# Shaping a minibinder for a cofactor biosynthesis domain

Our target is a protein containing a dinitrogenase iron-molybdenum cofactor biosynthesis domain, and the sequence here may cover just one domain.

Target: MRVAIPAEDDRGIKSNVSKHFGRSRYFVFVDIEGEDVKNVEVVEVPFEEHGPGDLPNFIKDHGAKIVLTYGIGRRAIEYFNSLGISVVTGVYGRISDVIKAFIGGKLKIDYDWKEKIEKEH

The site takes in a strand running from S86 to V88, helical surfaces around R74, F102 and K114, and neighboring loops. Facing it is a 68-residue minibinder that presents three strands.

Starting binder: LEVETVNFYLGGLLRLQTIILFRKDGVTVIYVQYVEDDDDPMTPEEKAEVRRQADAYIAKHGLKVVNQ

Structure prediction before any mutation:
């Protein structure tokens, strides 16, 4: 199963989960089989201006089945649903830690992520 | 490892998702999350209603919430 995670920078699993899915310039793709990480790929988003389907289609084209993100809008979620891709929201921290927690079934969720993003203004 | 999303609607709008992970060790991990926009927030009553639907689905299918 391939997992996609928006990253704050190009450092791969040493990066943090990006807080803003729609603004992320990098994605980490992780291949997981059972409890094993089989591959890690860092991909730069090849476009700057996009509509609500462009990032979802980019993620689909890279073969991801699930996205682990902090924040995301409804339209992007609906697009992912139409593509058969699951989205977990409120995911935060170092991507290496997130992957370990996801595999272990102990992923931590910030249930207040929407409020926190809105307060940044 | 397999993943499934189950969606729950109020008034034709997507309001809640359950993301179900089926682990090979037979453990099921469930994430429950609300879907809101800034200009279309849910009232506490709406959140409770759609959560009741999700909880009923989880109970009916013998699923256990691990990450809640």
């Amino acid at each position: 199963m391939r997992v996609a995670i928006p990253a704050e920078d190009d450092r791969g699993i040493k990066s943090n989960v990006s807080k803003h899915f729609g603004r992320s310039r990098y994605f980490v793709f992780v291949d997981i089989e059972g409890e094993d990480v089989k591959n890690v790929e860092v991909v730069e988003v090849p476009f700057e201006e996009h509509g609500p389907g462009d990032l979802p289609n980019f993620i689909k084209d890279h073969g991801a089945k699930i996205v682990l993100t902090y924040g995301i809008g409804r339209r992007a979620i609906e697009y992912f649903n139409s593509l058969g891709i699951s989205v977990v929201t409120g995911v935060y921290g170092r991507i290496s830690d997130v992957i370990k927690a996801f595999i272990g079934g102990k992923l931590k969720i910030d249930y207040d992520w929407k409020e926190k993003i809105e307060k940044e203004h | 490892l397999e993943v499934e999303t189950v969606n729950f609607y109020l008034g034709g709008l997507l309001r809640l998702q359950t993301i179900i992970l089926f682990r090979k060790d037979g453990v099921t991990v469930i994430y429950v999350q609300y879907v809101e926009d800034d200009d279309d927030p849910m009232t506490p009553e709406e959140k409770a209603e759609v959560r009741r639907q999700a909880d009923a689905y989880i109970a009916k299918h013998g699923l256990k919430v691990v990450n809640q």

Every structure and outcome here is computed rather than measured, so treat each effect on binding as a plausible guess. Changes are always to the binder, and each variant is built from, and compared with, the best design so far, the current lead.

## 1. V3E+R23Q+D37N

The binder bearing V3E+R23Q+D37N is predicted to engage the target far less tightly than the starting design. No reliable pose emerges. Originally, V3 rests against target M1 and S86, while R23 and D37 form salt bridges with target E35 and R74. Putting a charge beside methionine while neutralizing both bridges could hurt in several ways, and we cannot separate them.

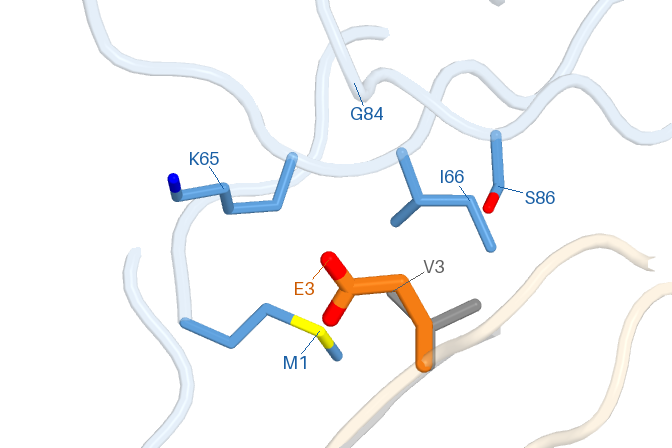
V3E near target M1, I66 and S86, with the old side chain gray, the new one orange and target residues blue. Dashes in these pictures mark polar contacts in a single prediction; the text counts only contacts that most of the models share.

## 2. Y31A+V35I

Applied to the current lead, Y31A+V35I favors binding in the model, so we keep both changes. On the third strand, Y31 lies against target V88, L107 and I109; alanine only grazes V88 and Y111. Loop residue 35 keeps its contacts with target R74 and I77. Meanwhile, binder I30 gains contact with target F102, so perhaps removing the ring lets the strand settle differently.

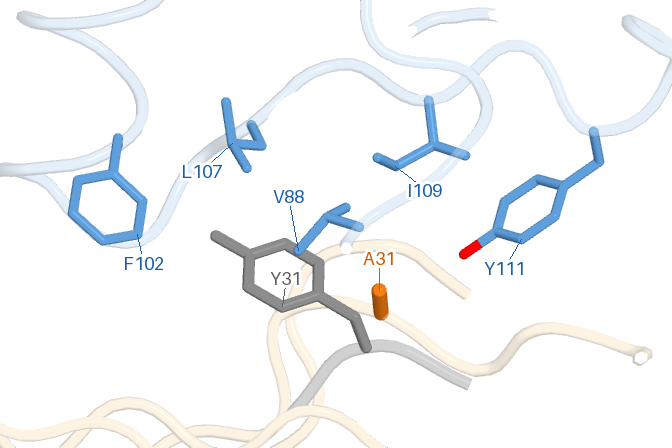
Y31A beside target V88, L107, I109 and Y111.

## 3. V32Y+N67D

V32Y+N67D brings a predicted loss in affinity. Either residue at 32 merely brushes target Y111. Near the binder's end, N67 hydrogen-bonds to the backbone of target L107, whereas aspartate finds no lasting partner, possibly because it lacks the amide's donor group. Binder D38 also loses its salt bridge to target K114.

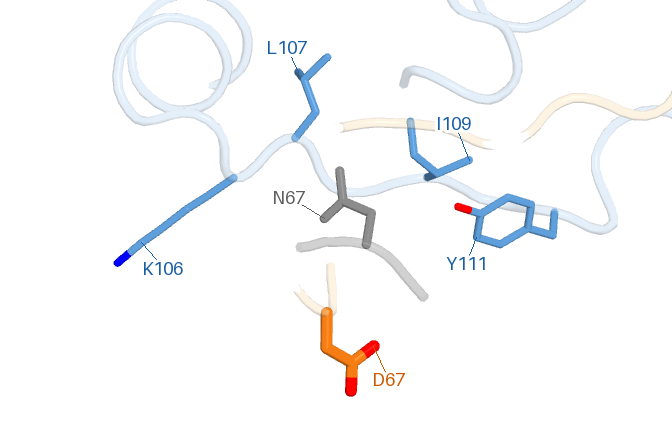
N67D near target K106, L107 and Y111.

## 4. V3I+V66A

For V3I+V66A, the computed verdict is an improved binder, which becomes the current lead. Isoleucine on the first strand retains target M1, I66 and S86 and reaches F102. Binder residue 66 gives up its contact with target K106 and just skims G105. Fuller hydrophobic packing may help, but so might the smaller loop residue.

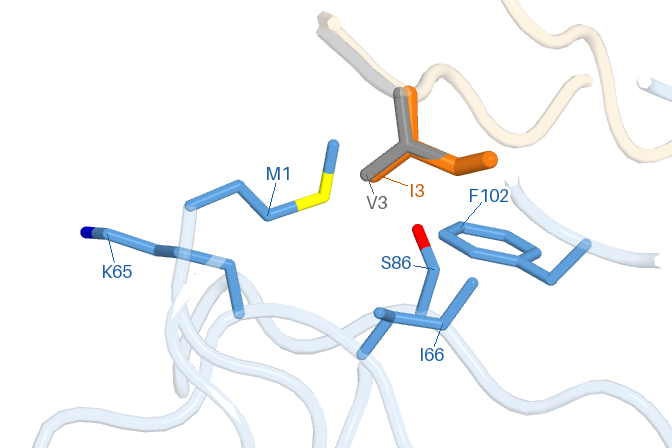
V3I among target M1, I66, S86 and F102.

## 5. I30Q+Q33N

The I30Q+Q33N variant may well bind far less tightly than the current lead, according to the prediction. On the third strand, Q30 keeps isoleucine's contacts with target F102 and G105, and adds L107 and a hydrogen bond to F102's backbone. The shorter N33 loses glutamine's packing on target T89 and the bond to its backbone. That loss, or burying a polar amide at 30, may outweigh the additions.

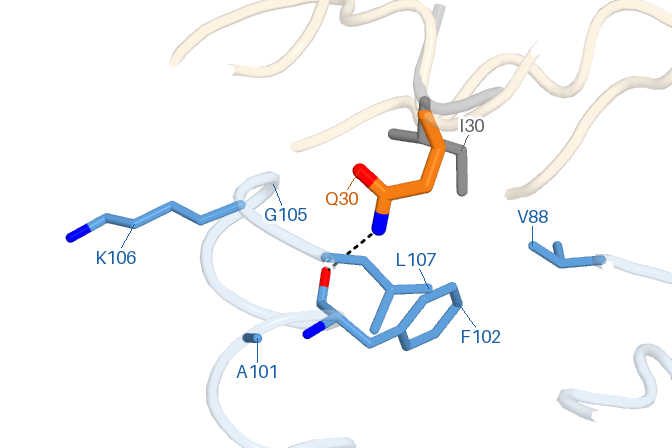
I30Q beside target F102, G105 and L107.

## 6. L21F+E36R

The predicted effect of L21F+E36R is much weaker binding, and the model cannot place the binder with confidence. In the current lead, L21 on the second strand meets target F102, and loop residue E36 makes a backbone hydrogen bond to target K114. A ring might crowd the first spot, and arginine might be repelled at the second.

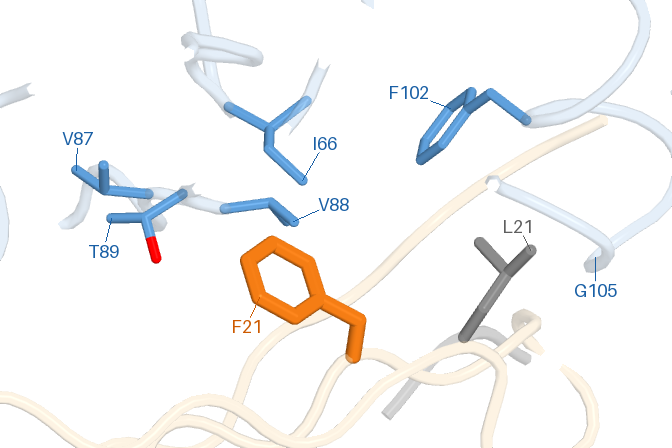
L21F, overlaid on the earlier pose, near target I66, V88 and F102.

## 7. I3V+Q33T

With I3V+Q33T, the binder is expected to hold the target less tightly. Valine lets go of target F102, although binder L1 picks it up. Q33 hydrogen-bonds to target T89 and the backbone of V87 and T89; threonine hardly reaches T89 or Y111. It seems too short for that job.

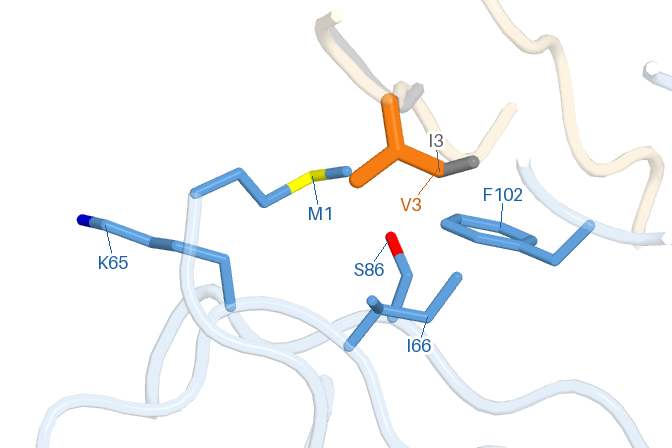
I3V among target M1, I66, S86 and F102.

## 8. I3V+R23N

I3V+R23N is predicted to favor binding, and both changes carry forward. This time V3 keeps target F102 and releases S86. Loop residue N23 preserves arginine's hydrogen bond to the backbone of target I103 but drops its contact with G104, while binder K24 gains a salt bridge to target E35. Since I3V appears here too, Q33T looks the likelier cause of the previous setback.

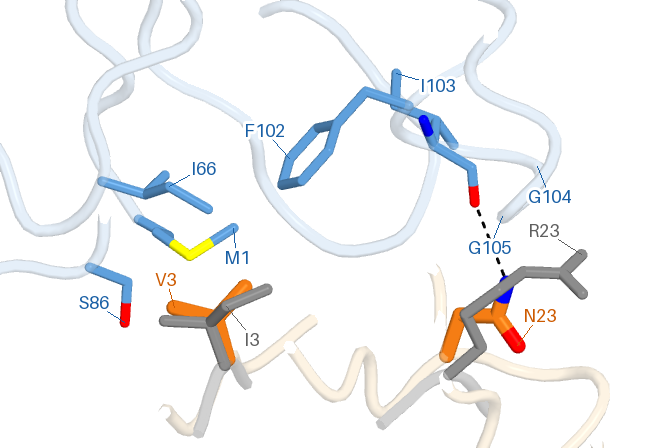
I3V and R23N near target M1, I66, F102 and I103.

## 9. V3I+L13K

V3I+L13K shows essentially no change in computed affinity, so the current lead stays. Isoleucine touches the same target residues as valine: M1, I66 and F102. Binder L13 only grazes target R74, and lysine makes no persistent contact, which suggests a peripheral position.

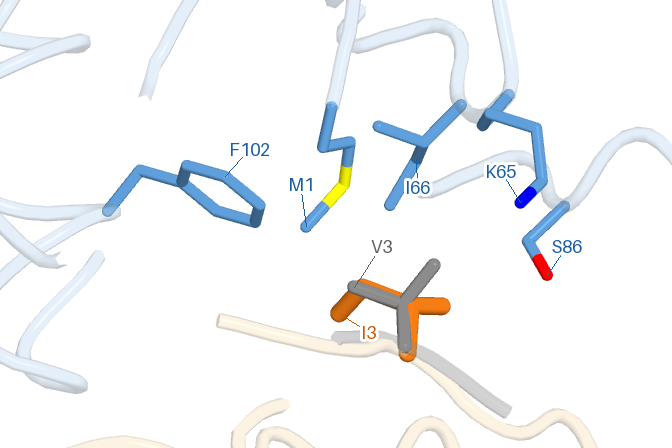
V3I beside target M1, I66 and F102.

## 10. I19Y+L21I+N23T

The predicted verdict on I19Y+L21I+N23T is a severely impaired binder, with no trustworthy pose. In the current lead, I19 and L21 press on target V88 and F102, and N23 bonds to the backbone of target I103. Added bulk, altered branching and shorter reach could each disturb this stretch.

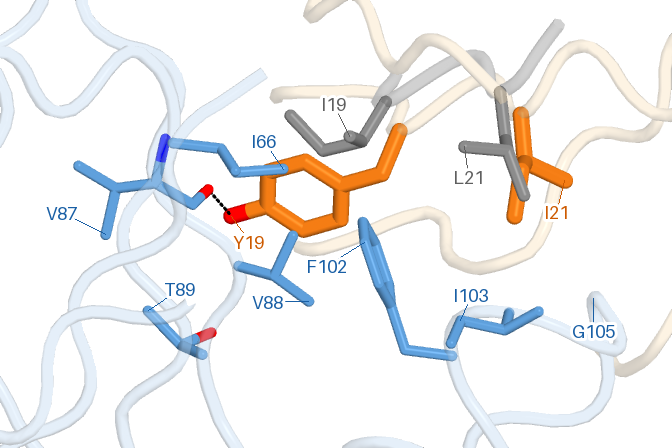
I19Y and L21I, overlaid on the earlier pose, near target V88 and F102.

## 11. V3I+D38E

The V3I+D38E variant is modelled to bind about as tightly as the current lead, and we set it aside. Position 3 again keeps its partners. E38 loses aspartate's salt bridge with target K114 and leans on the like-charged target E118. That bridge appears dispensable here.

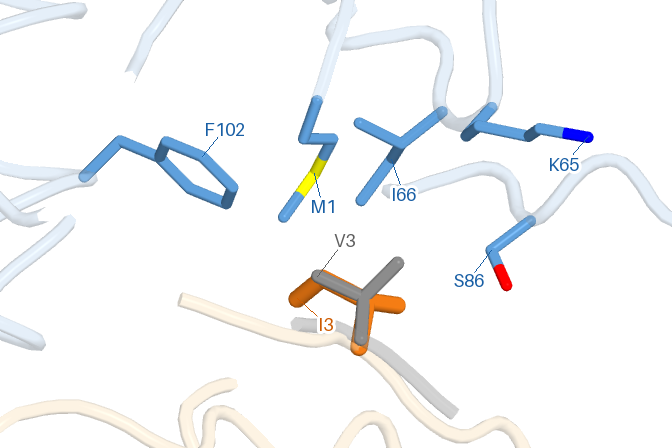
V3I against target M1, I66 and F102.

## 12. L1F+L21V

The modelled effect of L1F+L21V is weaker binding. F1 touches target M1, I32, F102 and I103, just as leucine does, and V21 still meets target F102. Binder L14 loses a backbone hydrogen bond to target R74, but so it does in the neutral variants. The contacts offer no clear explanation.

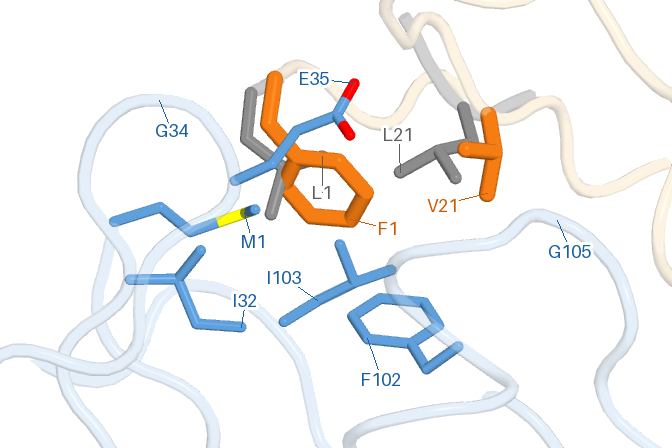
L1F and L21V near target M1, I32, F102 and I103.

## 13. E2K+Q17R+Q33H

The binder bearing E2K+Q17R+Q33H is predicted to engage the target more tightly, and becomes the current lead. Residue 2 scarcely touches target M1 either way. On the second strand, R17 trades glutamine's hydrogen bond to target N81 for packing on I77 and a bond to V87's backbone. H33 releases that backbone but keeps the packing and hydrogen bonds at target T89. The two may be dividing the work along the target's strand.

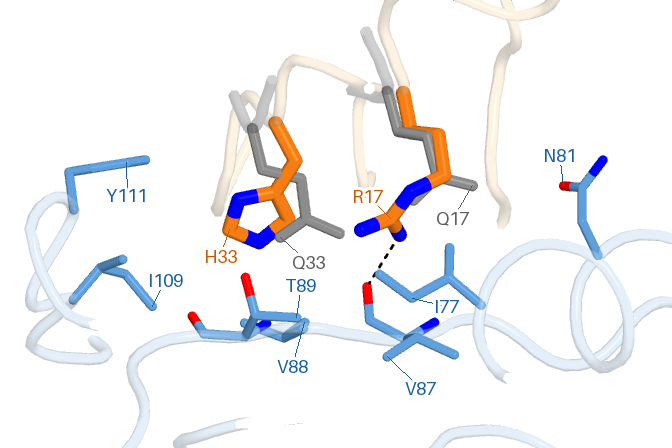
Q33H and Q17R near target I77, N81, V87 and T89.

## 14. I30V+E36D

In the model, I30V+E36D strongly disfavors binding. V30 keeps target G105 but no longer reaches F102. D36 loses the backbone hydrogen bond to target K114, and binder D40 loses its salt bridge to target R74. Each change removes just one carbon, so length may matter at either position.

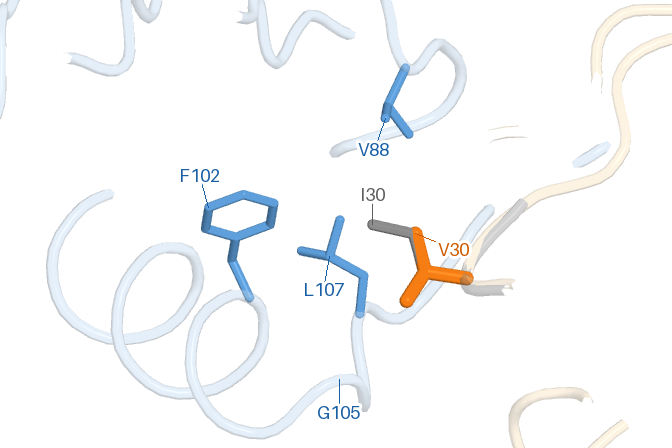
I30V near target F102 and G105.

## 15. N7V+E36L+D37R

N7V+E36L+D37R brings a large predicted loss in affinity and leaves the pose uncertain. In the current lead, N7 hydrogen-bonds to target N81, E36 bonds through its backbone to target K114, and D37 pairs with target R74. Valine cannot replace the amide's bond, and arginine facing R74 would probably be repelled.

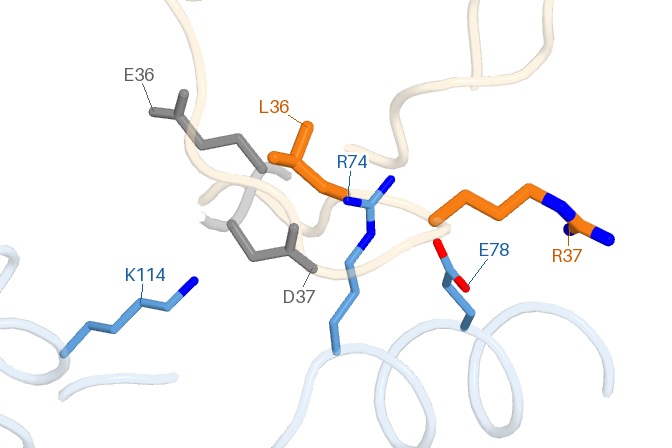
E36L and D37R, overlaid on the earlier pose, near target R74 and K114.

## 16. H33Q+A66V

For H33Q+A66V, the computed verdict is an impaired binder. Q33 keeps the bonds to target T89 and adds contact with V88, while V66 only skims target G105 and K106. Binder V32 loses its backbone hydrogen bond to target Y111. Both changes undo parts of earlier gains, which hints that histidine, alanine or both contribute.

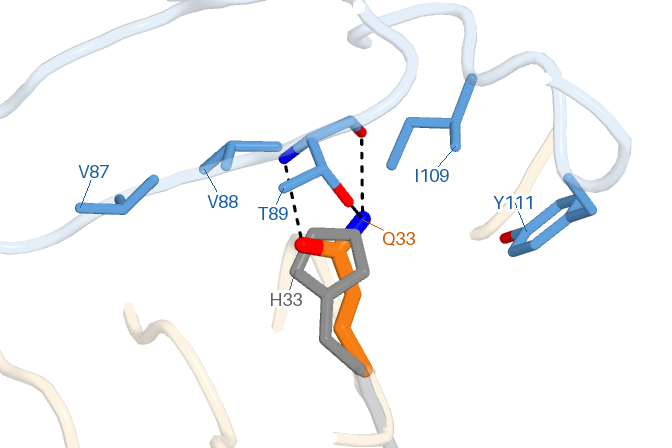
H33Q beside target V88, T89 and Y111.

## 17. N23L+A31F

By prediction, N23L+A31F may well bind far less tightly than the current lead. No dependable pose is found. Leucine's side chain cannot replace N23's hydrogen bond to the backbone of target I103. Phenylalanine restores a ring where A31 lightly touches target V88 and Y111; the starting design accommodates tyrosine there, so bulk alone may not explain this.

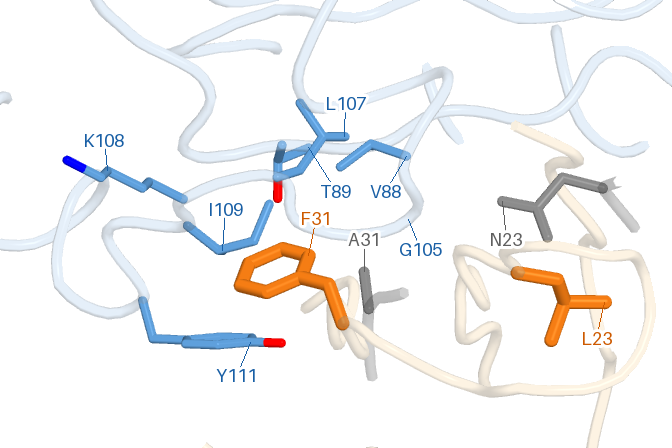
A31F and N23L, overlaid on the earlier pose, with target V88, L107, I109 and Y111.

## 18. E4L+H33F

The predicted effect of E4L+H33F is much weaker binding, again without a convincing pose. Binder E4 has only glancing contact with target S86. Phenylalanine keeps a ring at 33 but lacks the nitrogens that let histidine hydrogen-bond to target T89, making it the more plausible culprit.

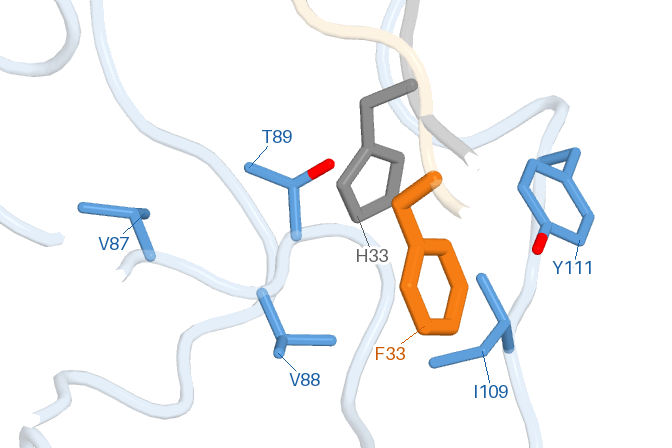
H33F, overlaid on the earlier pose, near target V88, T89 and Y111.

## What this target wants

The best design is variant 13, which differs from the start by E2K+Q17R+R23N+Y31A+Q33H+V35I+V66A. Its modelled interface is confident, and it is predicted to bind far better than the starting design.

Final binder: LKVETVNFYLGGLLRLRTIILFNKDGVTVIAVHYIEDDDDPMTPEEKAEVRRQADAYIAKHGLKVANQ

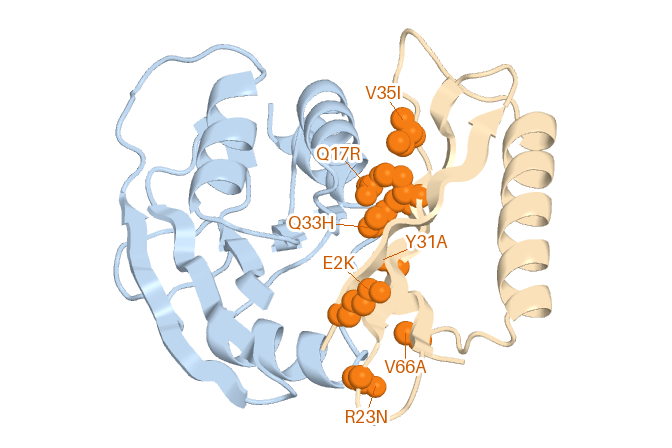
The final complex, with the target pale blue, the binder pale orange and side chains that differ from the start as orange spheres.

The predictions favor aliphatic side chains around target F102 and V88: binder L1, valine or isoleucine at 3, I19, L21 and I30. They also favor alanine at binder positions 31 and 66.

Around that core, they favor polar groups with enough reach: binder T5 to target S86, N7 to N81, R17 to V87's backbone, N23 to I103's backbone and H33 to T89. The binder's acidic loop completes the interface, with D37 and D40 pairing with target R74, and E36 bonding through its backbone to target K114.

Because changes always come in groups, the warnings are inferences. The predictions argue against reshaping binder L21 or I30, shortening residue 33 or removing its polarity, replacing E36, and taking the negative charge off D37.